The target was a DUF7718 domain-containing protein from Halonotius.

Target sequence, possibly a single domain of the protein: MGEKEPREYDREYTTPLKHRTRRRIGYTQHRGTVTRFVVQLEYRVDGEWMEVVRFDHDPKSDHAHDVTEEGVHMDVYRDGDKLRSEEVFPPMRAGEALTFAEEHLNQHAERYINRFETWHEIKTR

Starting nanobody, numbered sequentially along the chain: DVQLQASGGGSVQAGGSLRLSCVASQNDFEDFLMGWYRQVPGSQRERVALILGSPTSYAGSVEGRFTISRDNAKNSIYLQMNNLKPEDSAVYYCRAGFDSDYWGQGTQVTVSS

Computed backbone of the complex, before any changes:
Amino acid sequence: MGEKEPREYDREYTTPLKHRTRRRIGYTQHRGTVTRFVVQLEYRVDGEWMEVVRFDHDPKSDHAHDVTEEGVHMDVYRDGDKLRSEEVFPPMRAGEALTFAEEHLNQHAERYINRFETWHEIKTR
Amino acid sequence: DVQLQASGGGSVQAGGSLRLSCVASQNDFEDFLMGWYRQVPGSQRERVALILGSPTSYAGSVEGRFTISRDNAKNSIYLQMNNLKPEDSAVYYCRAGFDSDYWGQGTQVTVSS
Repeated sequence: MGEKEPREYDREYTTPLKHRTRRRIGYTQHRGTVTRFVVQLEYRVDGEWMEVVRFDHDPKSDHAHDVTEEGVHMDVYRDGDKLRSEEVFPPMRAGEALTFAEEHLNQHAERYINRFETWHEIKTR
Repeated sequence: DVQLQASGGGSVQAGGSLRLSCVASQNDFEDFLMGWYRQVPGSQRERVALILGSPTSYAGSVEGRFTISRDNAKNSIYLQMNNLKPEDSAVYYCRAGFDSDYWGQGTQVTVSS
């Protein structure tokens, strides 16, 4: 079970995608530099928003990544738990990592949604 | 398979400029993570710059001096290298990959003091 983040982000918003899906983005800045972020694809199942894939940067968290040292990882979820973590980009500044994660989801969200629907036997028609 | 053809290397004096080009052979180029790497003999390849769609990322040693760009109509990426230093001398490689890694042939850059 993934631990929910204990702190609010300075900015946080969601963007609906197809029905029952959305993208959630949160980030915190200090003097113009991104210090924490989340980019997460979510699916609504039985009234609850479930994680599909998650990118994050929170160097002070035991359960999050530090993109500046580890690279950019996509955490993949199944049945509410982190199934695996995939390195998708090399280490970079957190602000760059945020924009790369956003672009990655722009390109691949449909594939991840389809996989999630298959894994959870969700009927789409 | 993506085939990559890099060009534009050469010799310049310190403070000079060069522009590298890398042409990809495959359509749908805009979805690839593209980048430039460099290598001096006896060392590992070093990341120089990355581009994915519009976002870019640079190694600290080249930030402010080098600019990566792309032209999807020509299936190409470029590296504009300004204010070159002798430390920039290396073989430069372009790379394409997200799920698979494709490397081009290298092009030599030599910067003399």

All structures and outcomes described here were computed, and none was confirmed by experiment.

## Candidate 1: positions 28, 52, 55 and 56

For the starting binder, D28N, L52D, P55A and T56I together were predicted to hinder binding severely. No reliable complex emerged. In the binder's CDR2, L52 had rested against target F89, F100 and E103, and P55 against T99, F100 and E103, whereas T56 was peripheral and D28 in CDR1 had no stable contact. L52D was a plausible cause, since it put a negative charge beside aromatic rings and a glutamate, but it was not tested alone. The starting design remained the template, the best design so far and the basis for further edits.

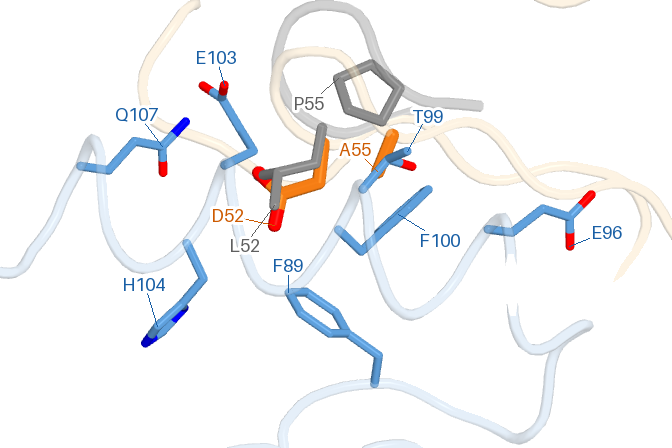
L52D and P55A overlaid on the template's pose near target F89, T99, F100 and E103, with old side chains in gray, new ones in orange and target residues in blue. These views use one predicted model apiece and draw its polar contacts as dashes; the text counts only contacts that most of the models share.

## Candidate 2: position 98

The consequence of F98Y was a predicted gain in binding. This CDR3 residue had touched target V88 and the helical residues H104 and H108. The tyrosine instead lay along the target's strand and adjoining loop, contacting E87, V88, F89 and P90 and forming a hydrogen bond to E87. Either the ring's new placement or the added hydroxyl could have contributed. F98Y was carried into the template.

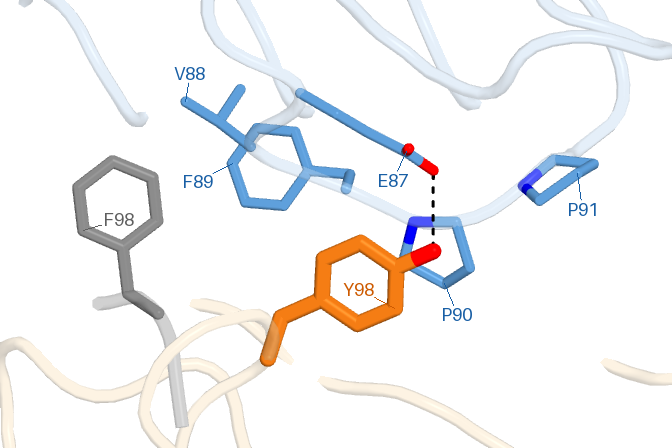
F98Y beside target E87, V88, F89 and P90, with the old binder overlaid on the new pose.

## Candidate 3: positions 31, 50, 52 and 98

Under D31Y, L50D, L52V and Y98N, predicted binding was far worse. The complex could not be placed with confidence. Binder D31 had only grazed target Q107, but L50 had covered target P90 and F100, L52 had met F89 and F100, and Y98 had lined the strand. Charging one of these three side chains and shortening the other two probably removed much of the nonpolar contact. The template was kept.

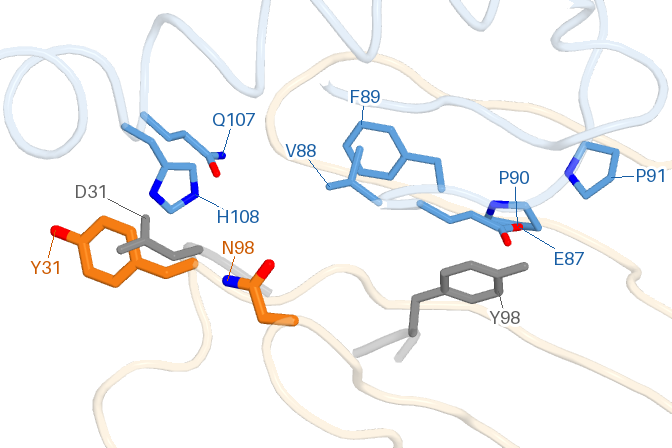
Y98N and D31Y overlaid on the template's pose, with target E87 to P91, Q107 and H108.

## Candidate 4: position 52

L52F alone was strongly unfavorable for predicted binding. The leucine had fitted against target F89, F100 and E103, and the phenylalanine gave no dependable pose. Although an aromatic ring is chemically suited to such a patch, the larger, more rigid side chain may not have been accommodated by the loop as it then stood. The edit was not adopted.

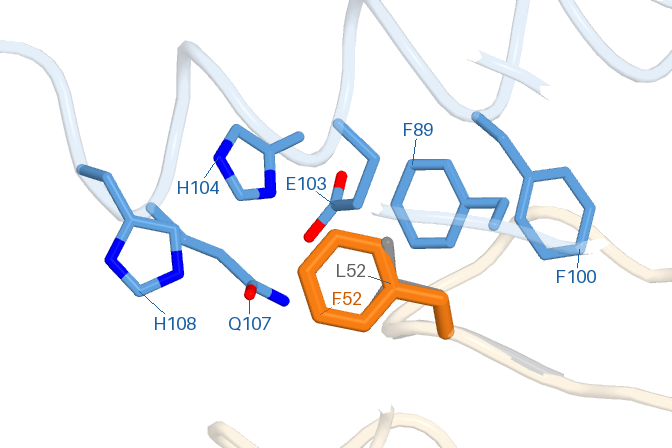
L52F overlaid on the template's pose among target F89, F100, E103 and H104.

## Candidate 5: positions 31, 52, 54 and 55

The combination of D31K, L52F, S54Y and P55A was predicted to make the binder hold the target more tightly. Binder F52 kept the leucine's contacts with target F89, F100 and E103 and reached farther along the helix to H104 and Q107. A55 still touched target T99 and F100 but no longer E103, which Y54 now brushed, while K31 remained at the edge of Q107. Elsewhere, the binder's framework residue R47 gained contact with target P90, and L33 lost contact with F100.

The phenylalanine that had been so costly alone was therefore acceptable in this context. Replacing the rigid proline may have let CDR2 settle around the ring, although no companion edit was isolated. All four edits entered the template.

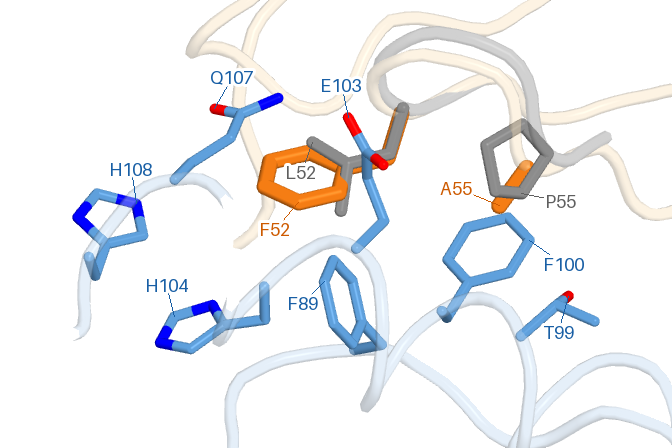
L52F and P55A with target F89, T99, F100, E103, H104 and Q107.

## Candidate 6: positions 31, 33, 54 and 98

The predicted effect of K31T, L33I, Y54D and Y98I was, in short, a large loss. No convincing arrangement of the two chains was found. Binder L33 and Y98 had both touched target F89, and branched isoleucines may have fitted there poorly. Y54D also introduced an acid near target E103, while K31T altered only a marginal contact. These effects could not be separated, and the template stood.

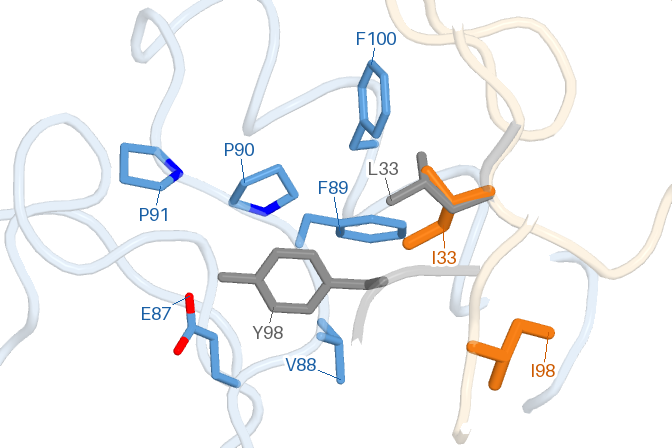
Y98I and L33I overlaid on the template's pose near target E87, F89, P90 and F100.

## Candidate 7: positions 54, 55, 57 and 98

For this binder, Y54F, A55L, S57K and Y98D were predicted to impair binding greatly. The modelled pose was unreliable. Y98D replaced a hydrogen-bond donor to target E87 with a like charge that would be expected to repel it. A55L and S57K enlarged small residues lying against the target's helix at T99, F100 and E96, whereas Y54F changed little chemically. Repulsion and crowding were both plausible, and none of the edits was kept.

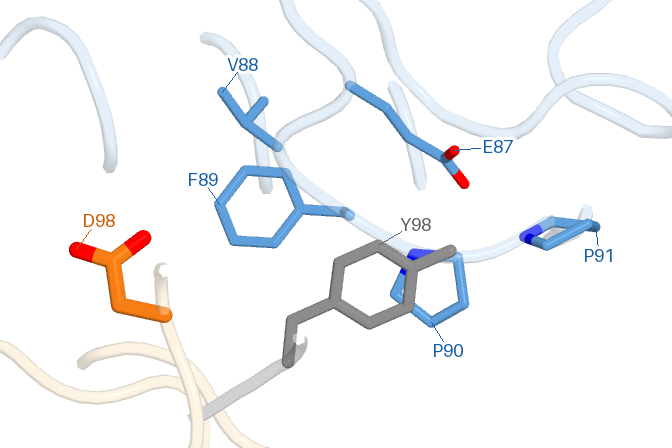
Y98D overlaid on the template's pose beside target E87 to P91.

## Candidate 8: positions 52, 56, 58 and 98

F52W, T56A, Y58V and Y98R led to a steep loss in predicted complex formation. No trustworthy interface remained to inspect. Tryptophan may have been too large for the space that binder F52 filled among target F89, F100 and H104. Arginine could in principle have paired with target E87, but lacked the aromatic ring that had rested on F89 and P90. Binder T56 had made only glancing contact, and Y58 had bonded through its backbone. The template was unchanged.

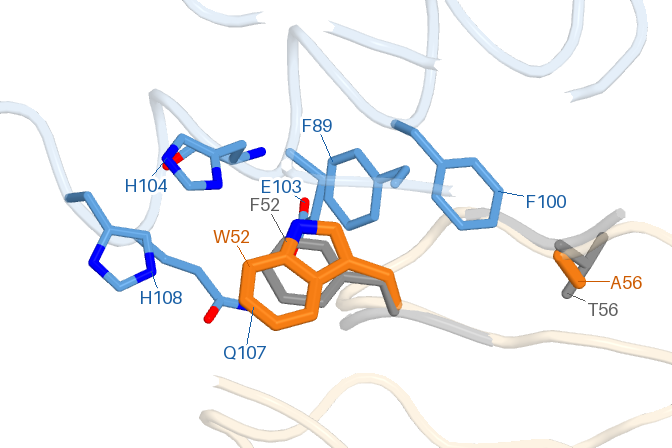
F52W and T56A overlaid on the template's pose, with target F89, F100, E103 and H104.

## Candidate 9: position 31

Under K31N, predicted binding was essentially unaffected. Lysine and asparagine alike only skimmed target Q107, which suggested that this CDR1 position was peripheral and did not need a positive charge. The template retained K31.

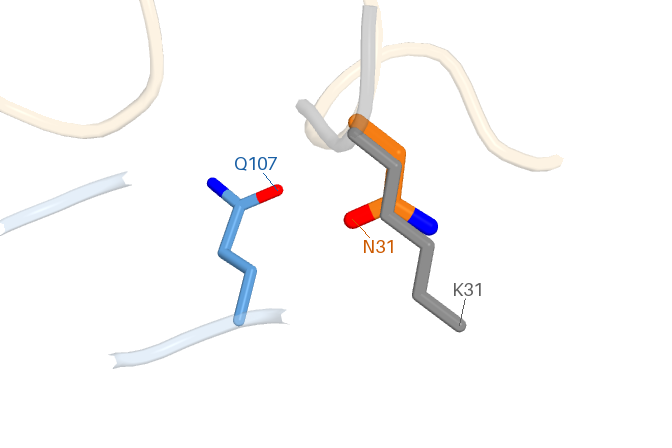
K31N beside target Q107.

## Candidate 10: positions 53, 55, 58 and 98

G53F, A55G, Y58E and Y98W were together highly unfavorable for predicted binding. The binder had no well-defined position on the target. G53F added bulk close to target E103 and Q107, and A55G removed the methyl group facing T99 and F100. Y58E placed an acid near target E96, and Y98W enlarged the ring at the strand. Any of these could have disturbed the fit, so the candidate did not show whether tryptophan alone was tolerable. The template was retained.

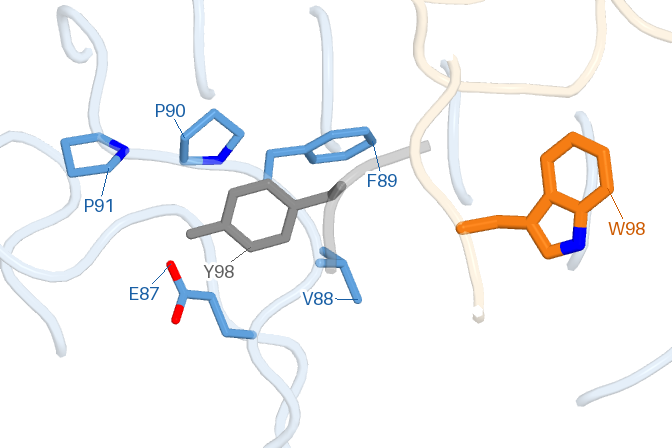
Y98W overlaid on the template's pose against target E87 to P91.

## Candidate 11: positions 54, 55, 57 and 58

With Y54L, A55P, S57R and Y58E, the binder was expected to hold the target far less tightly. The prediction did not settle on a credible complex. S57R put a long side chain where serine had bonded to target E96 and touched F100. A55P restored the proline that had accompanied F52 in candidate 4, consistent with a poor match between those binder residues. The simultaneous changes at 54, 57 and 58 prevented a firm conclusion, and the template stayed as it was.

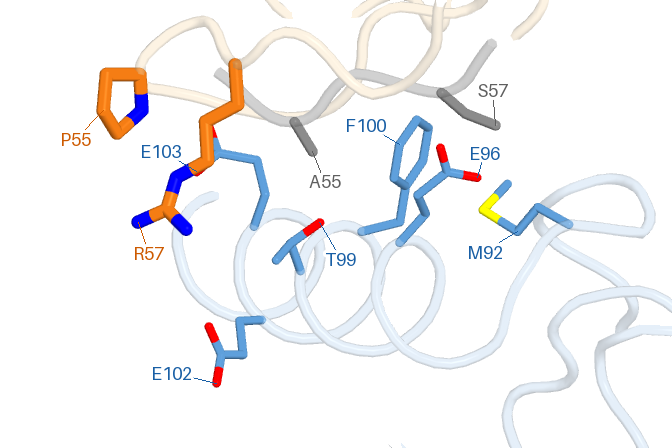
S57R and A55P overlaid on the template's pose near target M92, E96, T99, F100 and E103.

## Candidate 12: position 57

S57N amounted to a marked loss of predicted binding. The binder's serine had formed a hydrogen bond to target E96 while lying against E96 and F100, and the variant yielded no secure pose. Because asparagine can also donate hydrogen bonds, polarity alone appeared insufficient, and the site probably required the short reach of serine. S57 was kept.

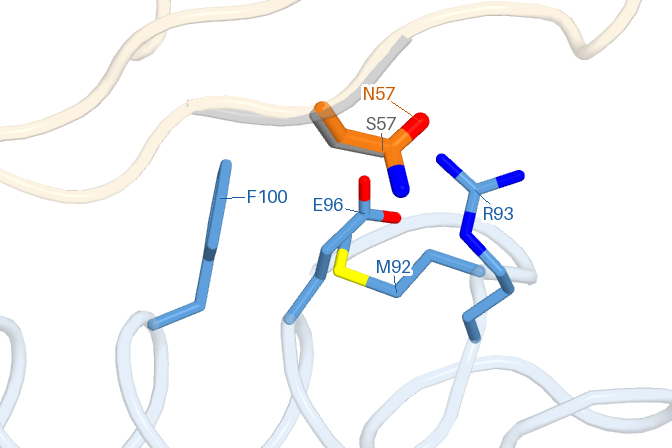
S57N overlaid on the template's pose among target M92, R93, E96 and F100.

## Candidate 13: position 98

For this binder, Y98F was predicted to be roughly neutral. The phenylalanine lost the hydrogen bond to target E87 but stayed against E87, F89 and P90 and also touched V88. It did not return to H104 and H108, where it had sat in the starting design. The gain in candidate 2 may thus have reflected ring placement more than the hydrogen bond itself, with the remodelled binder now supporting that placement without the hydroxyl. The template kept Y98.

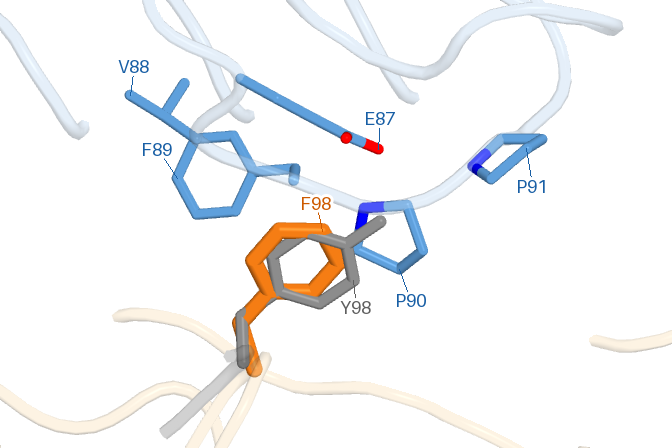
Y98F alongside target E87, V88, F89 and P90.

## Candidate 14: position 58

Y58F made no appreciable difference to predicted complex formation. This CDR2 residue formed hydrogen bonds to target R93 and E96 through its backbone both before and after the edit, which probably explained why its hydroxyl was dispensable. Y58 remained in the template.

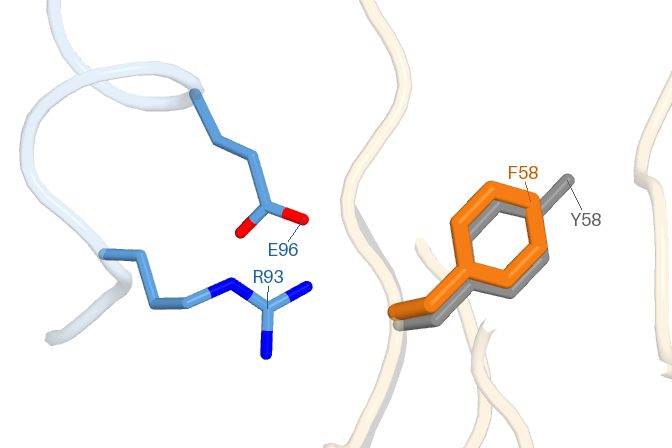
Y58F with target R93 and E96.

## Candidate 15: position 57

Under S57G, predicted binding was much worse. Glycine removed the side chain that had bonded to target E96 and touched F100, and no reliable pose was obtained. Taken with S57N, this suggested that smallness was not sufficient either, and that the site favored a compact side chain bearing a hydroxyl. Added backbone flexibility might also have contributed. The serine was again retained.

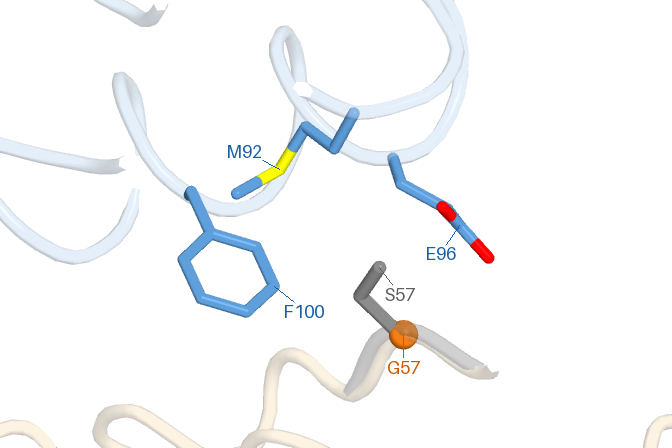
S57G overlaid on the template's pose near target M92, E96 and F100.

## Candidate 16: positions 31, 33, 57 and 98

K31R, L33R, S57T and Y98N were jointly very unfavorable for predicted binding. The complex was left unresolved. L33R brought a charge to a nonpolar contact with target F89, and Y98N removed the ring from the same region. S57T preserved a hydroxyl near target E96 but added a methyl branch, while K31R was conservative and peripheral. The effect of threonine itself remained unknown, and the template was not replaced.

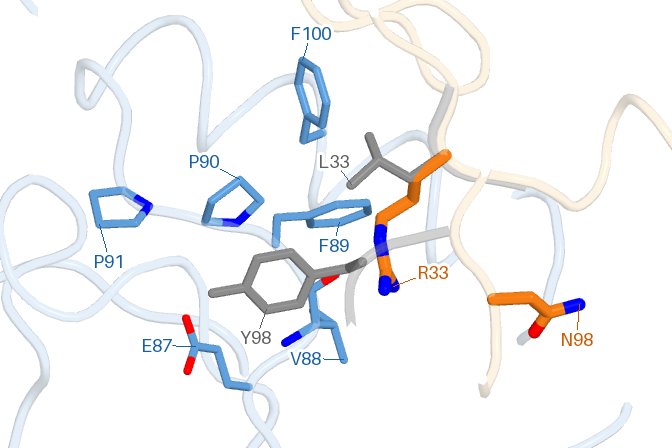
L33R and Y98N overlaid on the template's pose, with target E87, F89, P90 and F100.

## The best design and the target's preferences

Candidate 5 was the best design overall, carrying D31K, L52F, S54Y, P55A and F98Y. Its predicted binding was far better than that of the starting nanobody, and its interface was modelled with confidence.

Final sequence: DVQLQASGGGSVQAGGSLRLSCVASQNDFEKFLMGWYRQVPGSQRERVALIFGYATSYAGSVEGRFTISRDNAKNSIYLQMNNLKPEDSAVYYCRAGYDSDYWGQGTQVTVSS

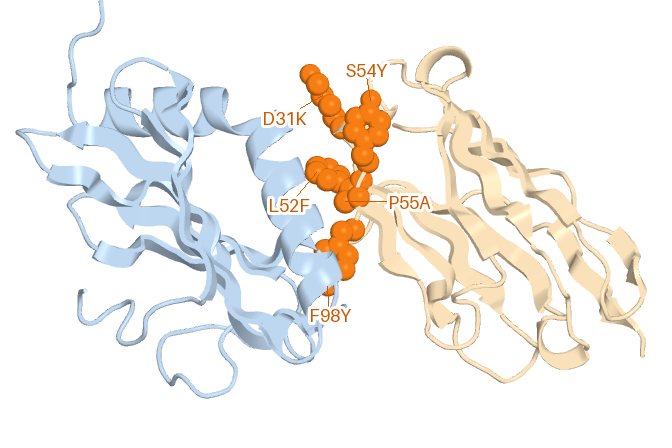
The final complex, with the target in pale blue, the binder in pale orange and side chains that differ from the start as orange spheres.

The predictions favored nonpolar coverage of target F89, P90 and F100, supplied by binder L33, L50, F52 and an aromatic ring at 98, where tyrosine and phenylalanine served about equally in the final context. Phenylalanine at 52 was favored only alongside the edits at 31, 54 and 55, which left a small alanine against target T99 and F100. Serine at 57, bonded to target E96, was the clearest single preference.

Polar contacts surrounded this core. Binder R47 bonded to the backbone of target P91, and binder E63 formed a salt bridge with R93 despite lying near the like-charged E96. The binder's backbone engaged target Q107 at E30, and R93 and E96 at Y58. Of these positions only 58 was edited, and it accepted phenylalanine, much as peripheral position 31 accepted asparagine.

The predictions argued most directly against asparagine or glycine at 57, and against L52F without its companion edits. Less certainly, because the evidence came from combined edits, they disfavored charged residues against the nonpolar core, acids near target E87, E96 or E103, added bulk at binder positions 53 and 55, and loss of the aromatic ring at 98.